The target is DNA 3'-5' helicase II, an enzyme that unwinds DNA, and the sequence used here may cover only part of it. The site is a mostly helical surface where hydrophobic patches lie among arginines and acidic loop residues.

Target sequence: MDKRVMFAVAGSGKTTLLVHRLSLEKRALIVTYTDNNYRHLRNSIIKRFGHVPKNINLLSYFTFLHSFCYRPLLQVHLETRGISFRTPPPRTLKLKRDDMAYYASKSGSLYHGRLAKLVESAGAIPDVIARMERFYDEFYVDEIQDLAGHDFNLLMALAKAKIEMLFVGDFYQHTFDTSRDGNVNSSLHAEIGKYERHFQKAGIIIDKETLSRSWRCGVTVCDFIRANLGIDMRSQYTYETDIISLANQADANAVHADASVVKLFYQEHYKYGCVSNNWGASKGLDHYNDVCVVLGATHWKNYEKLSLGELPPQTKNKLYVAISRTRGKLYLVPERLFKSFKTV

The starting design is a 90-residue minibinder: GKTLIEKIKNGEKLNLKQLDIYLHNAKFAKSDDDEKYDLKKVKKALKKMDLSEEDKEIIYKDMKEVYHAVRNGEKIDTYEAFKEIIDKVK

Its first helix lies against the target's Leu78, Leu118 and Ala122, its second runs from target Val76 across Pro72 to Phe135, and its third meets target Arg134. Nothing here is measured: every structure and outcome comes from prediction. Each candidate is compared with the parent sequence, the best design up to that point.

The first candidate changes asparagine 25 to glycine, and predicted affinity is far lower. Binder Asn25 hydrogen-bonds to target Arg131 and rests against Phe135, while the glycine version finds no reliable binding position. Glycine probably costs both those contacts and some stability in the second helix.

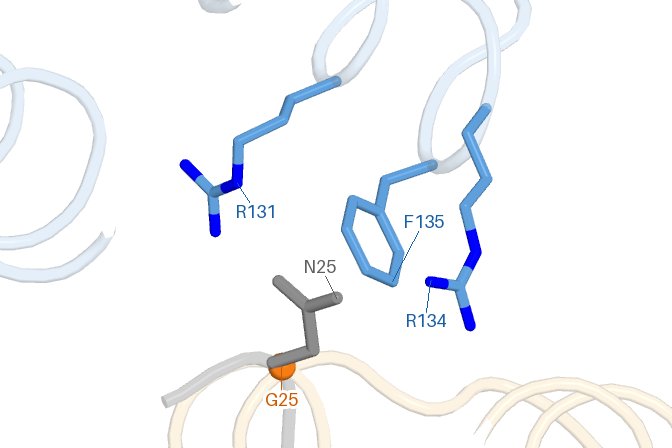
Asparagine 25 to glycine, overlaid on the parent's pose near target Arg131, Arg134 and Phe135, with the old side chain gray, the new one orange and target residues blue. The close-ups each come from a single predicted structure, whose polar contacts are dashed; the text counts only contacts that most of the models share.

With leucine 4 to methionine, predicted affinity rises. The leucine touches a broad patch, including target Leu78, Asp98, Tyr103, Leu118 and Ala122, whereas the methionine keeps only Leu78. However, binder Thr3 gains a hydrogen bond to the backbone of target Asp98, and binder Ile5 reaches target Asp98 and Met100. The flexible methionine may let the helix tip settle differently. This becomes the parent sequence.

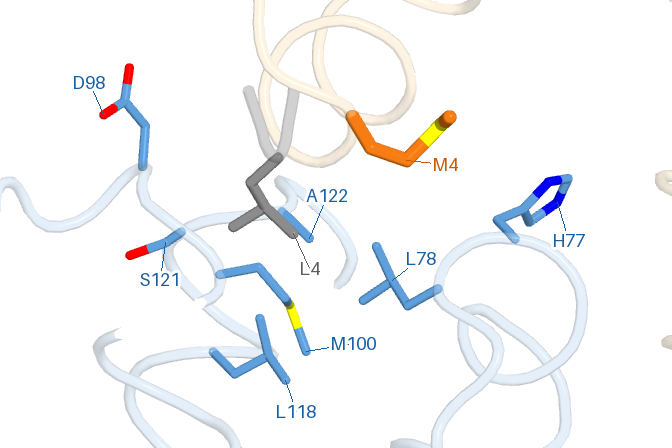
Leucine 4 to methionine among target Leu78, Asp98, Met100, Leu118 and Ala122.

Alanine 29 to valine is expected to give a much weaker binder. The alanine sits in a loop and only grazes target Phe135, yet with valine the complex cannot be placed with confidence. So slight a contact explains little, though a branched side chain might strain the loop.

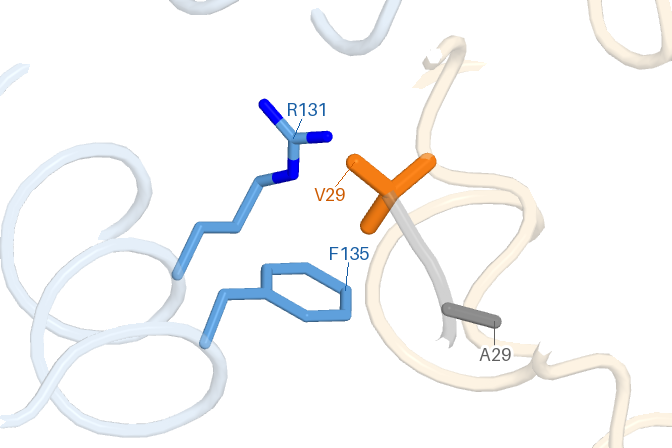
Alanine 29 to valine, overlaid on the parent's pose beside target Arg131 and Phe135.

Changing aspartate 20 to asparagine leaves predicted affinity about level. The aspartate leans on target Val76, while the asparagine, whose amide can donate hydrogen bonds, engages the backbone of target Arg71 and Pro72. Contacts elsewhere are both gained and lost, perhaps cancelling the benefit, and the edit is not kept.

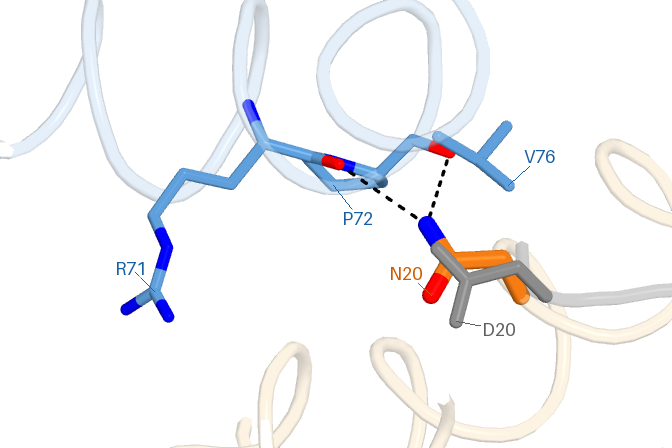
Aspartate 20 to asparagine beside target Arg71, Pro72 and Val76.

The next candidate pairs methionine 4 to leucine with lysine 83 to leucine, and it scores far below the parent sequence. Binder Met4 touches target Leu78, Lys83 has no consistent partner, and the edited binder has no dependable placement. Since the starting design docks with Leu4, the contacts do not account for a drop this large.

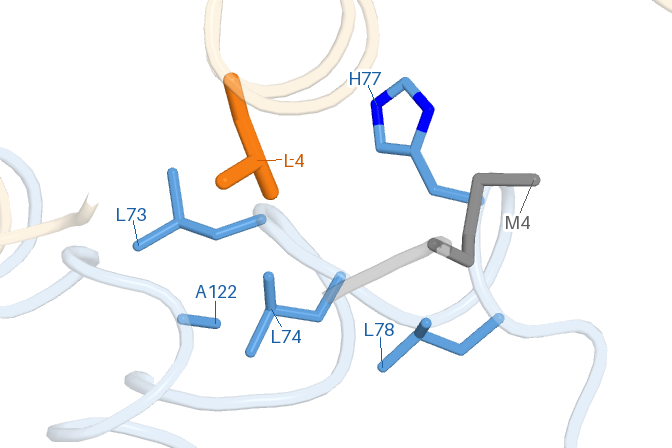
Methionine 4 to leucine, overlaid on the parent's pose near target Leu74, His77, Leu78 and Ala122.

Predicted affinity falls steeply with isoleucine 21 to leucine plus asparagine 25 to arginine. In the parent, Ile21 covers target Pro72 and Leu73 and Asn25 bonds to target Arg131; the candidate has no convincing docked structure. An arginine facing target Arg131 would plausibly be repelled, but the reshaped side chain at 21 may contribute too.

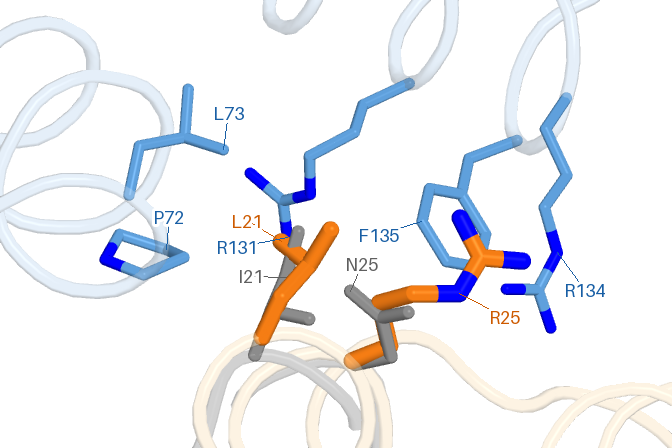
Isoleucine 21 to leucine and asparagine 25 to arginine, overlaid on the parent's pose near target Pro72, Leu73, Arg131 and Phe135.

For aspartate 38 to glutamate, predicted affinity is much lower. Binder Asp38 forms a salt bridge with target Arg134, and although glutamate keeps the charge, the binding position becomes uncertain. The bridge seems to need the shorter reach of aspartate.

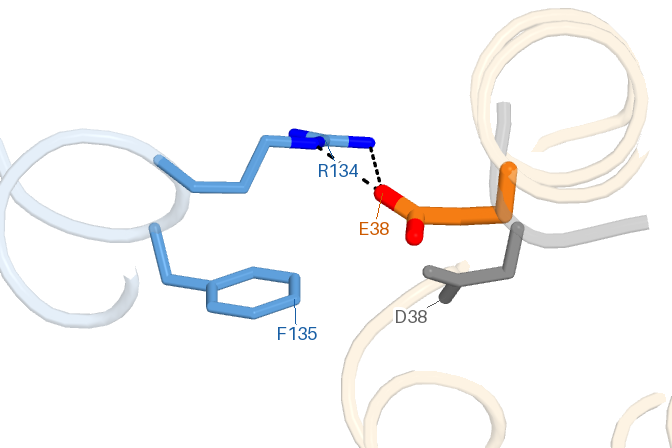
Aspartate 38 to glutamate beside target Arg134 and Phe135.

Lysine 17 to glutamine, together with phenylalanine 28 to serine, is expected to make a weaker binder. Binder Gln17 still touches target Val76 and adds His77, but it cannot keep the lysine's salt bridge to target Glu79. Binder Ser28 retains contact with target Phe135 and loses Phe68. Either the missing charge or the missing ring could be responsible.

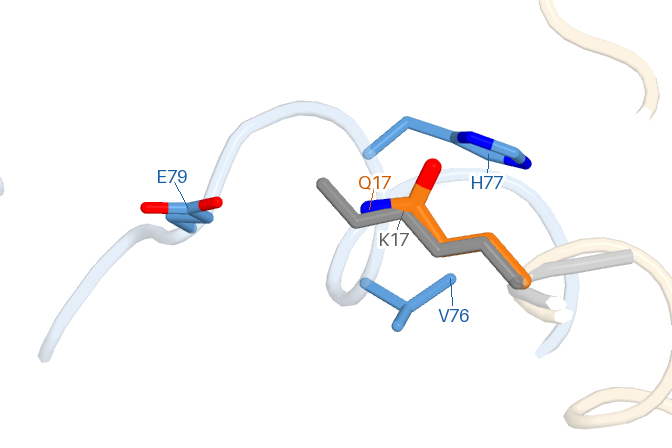
Lysine 17 to glutamine beside target Val76, His77 and Glu79.

A candidate with phenylalanine 28 to arginine and tyrosine 37 to isoleucine scores far below the parent sequence. Binder Phe28 normally meets target Phe68 and Phe135, and binder Tyr37 lies along target Arg134. With both rings gone, no reliable complex emerges. A charge probably suits the aromatic patch poorly, though the two edits cannot be separated.

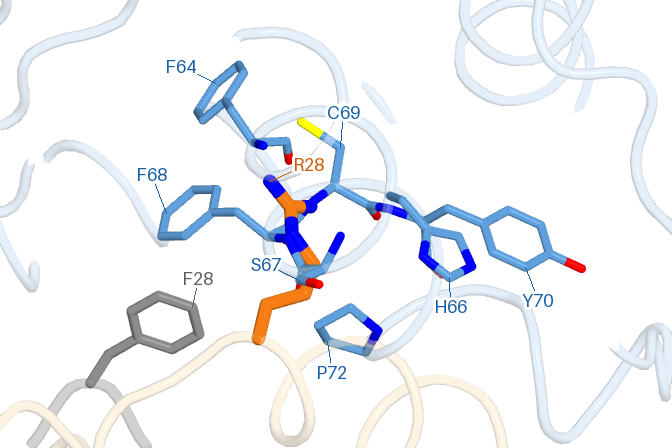
Phenylalanine 28 to arginine, overlaid on the parent's pose near target Ser67, Phe68 and Pro72.

When lysine 47 to arginine accompanies tyrosine 79 to aspartate, predicted affinity falls sharply. Binder position 47 makes no lasting contact either way. Binder Tyr79 covers target Gln75 and Val76, while the small, charged aspartate merely brushes target Arg71. Losing that cover is the likelier cause, although neither edit is tested alone.

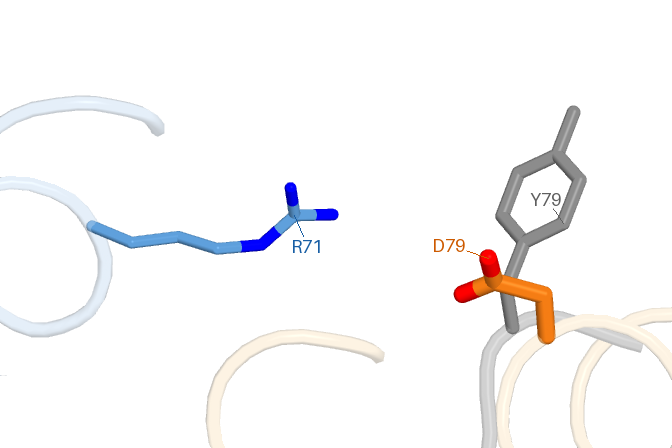
Tyrosine 79 to aspartate near target Arg71, with the old binder overlaid on the new pose.

Lysine 17 to methionine with asparagine 25 to glutamine gives a far lower predicted affinity, and the docking is unreliable. Methionine cannot replace the salt bridge from binder Lys17 to target Glu79. Glutamine keeps the amide that binder Asn25 offers target Arg131, but may carry it too far out.

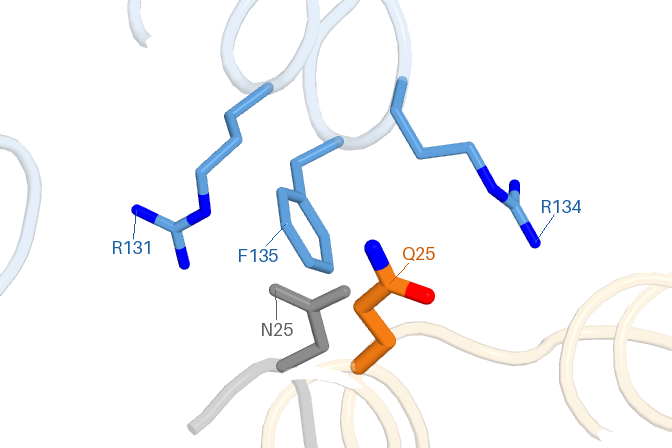
Asparagine 25 to glutamine beside target Arg131, Arg134 and Phe135.

Combining lysine 7 to isoleucine with aspartate 20 to asparagine yields what is expected to be a stronger binder. Where Lys7 has no stable contact, Ile7 nestles against target His77 and Leu78 and makes a backbone hydrogen bond to His77. Binder Asn20 again bonds to the backbone of target Arg71 and Pro72, this time keeping Val76. Binder Met4 also reaches target Asp98 and Tyr103, as Thr3 and Ile5 give up contacts there. Because Asn20 alone made little difference, the gain probably comes from the hydrophobic Ile7 or from the pairing. Both edits enter the parent sequence.

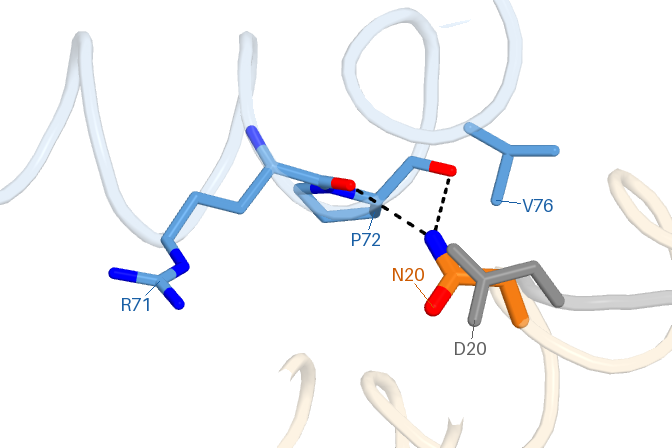
Aspartate 20 to asparagine in this candidate, with target Arg71, Pro72 and Val76.

With leucine 14 to phenylalanine and asparagine 20 to aspartate, predicted affinity is lower. Binder position 14 has no steady partner before or after. Binder Asp20 keeps target Val76 but loses the backbone hydrogen bonds, and binder Ile7 and Lys13 slip off target His77, although binder Lys17 regains its bridge to target Glu79. This suggests Asn20 helps once Ile7 is present, but an indirect effect of Phe14 remains possible.

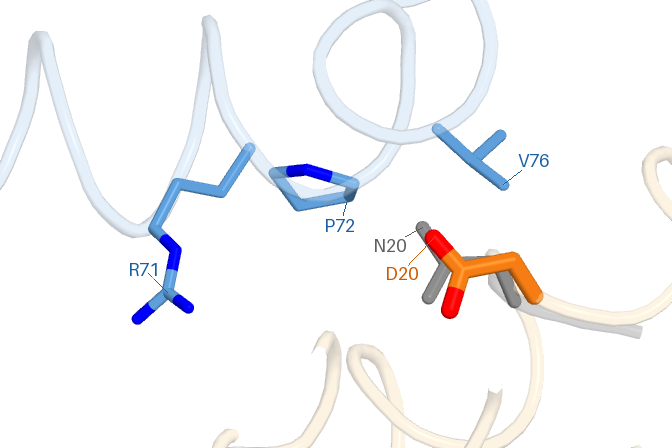
Asparagine 20 to aspartate beside target Arg71, Pro72 and Val76.

Asparagine 25 to tyrosine, made along with phenylalanine 82 to asparagine, scores far below the parent sequence. The edits replace the binder's amide at target Arg131 with a bulky ring and remove a hydrophobic contact with target Val76, and no trustworthy placement remains. Either could matter, though the result fits a need for a compact amide at 25.

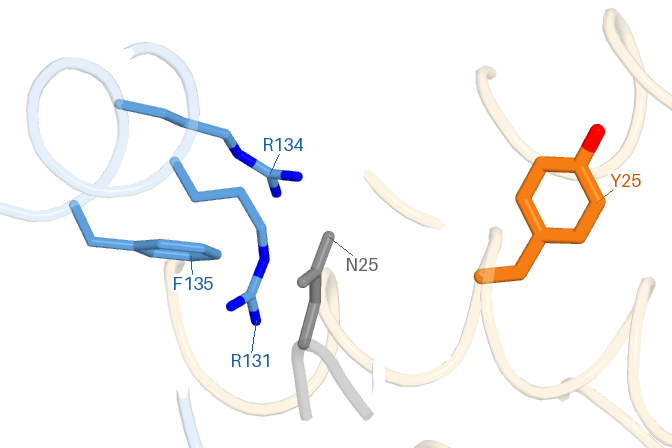
Asparagine 25 to tyrosine, overlaid on the parent's pose near target Arg131, Arg134 and Phe135.

Leucine 14 to lysine plus lysine 83 to leucine raises predicted affinity. Neither binder position holds a consistent contact with the target, before or after, so the contacts do not explain the gain. Leu83 is evidently tolerated here, despite its part in an earlier steep drop. Both edits are carried forward.

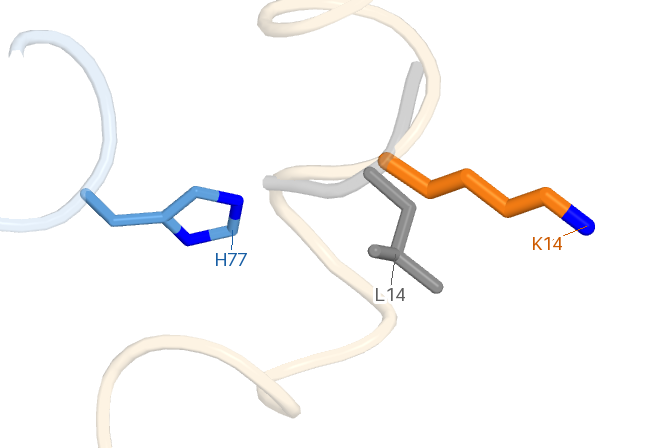
Leucine 14 to lysine, shown with target His77.

Predicted affinity is essentially unchanged by isoleucine 5 to glutamate with lysine 30 to arginine. Binder Glu5 gives up the isoleucine's contact with target Ala122. Binder Arg30 keeps the lysine's hydrogen bond to target Asn57 and trades contact with Asn55 for bonds to the backbone of target Lys54 and Phe135. The changes may offset each other, and the parent sequence stays.

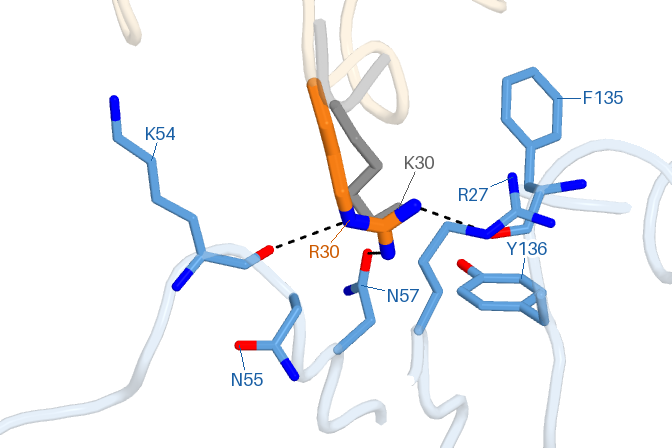
Lysine 30 to arginine among target Lys54, Asn55, Asn57 and Phe135.

The best design therefore carries leucine 4 to methionine, lysine 7 to isoleucine, leucine 14 to lysine, aspartate 20 to asparagine and lysine 83 to leucine. Its predicted affinity is far higher than that of the starting design, and its interface is modelled with confidence.

Final sequence: GKTMIEIIKNGEKKNLKQLNIYLHNAKFAKSDDDEKYDLKKVKKALKKMDLSEEDKEIIYKDMKEVYHAVRNGEKIDTYEAFLEIIDKVK

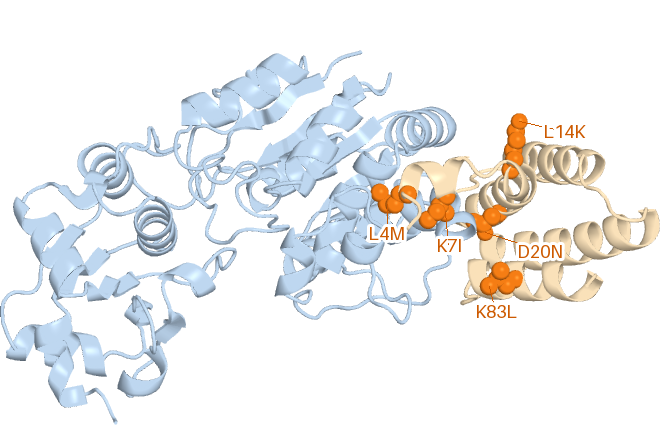
The final complex, with the target pale blue, the binder pale orange and the side chains that differ from the start as orange spheres.

Against this target, the predictions favor hydrophobic side chains on the binder's first helix: methionine at 4, which ends up against target Tyr103, Leu118 and Ala122, and isoleucine at 7, against target His77 and Leu78. Alongside Ile7, they favor asparagine at 20 to bond with the backbone of target Arg71 and Pro72. The target's Arg131 and Arg134 appear to want short polar partners, asparagine at binder position 25 and aspartate at 38, and the adjacent binder loop does better with alanine than valine at 29. On the less direct evidence of paired edits, the binder should keep lysine at 17, isoleucine at 21 and aromatic rings at 28, 37 and 79, with Phe28 facing target Phe68 and Phe135 and Tyr79 covering target Gln75 and Val76. The changes to avoid are replacing Asn25, lengthening Asp38 and trading those rings for small or charged side chains.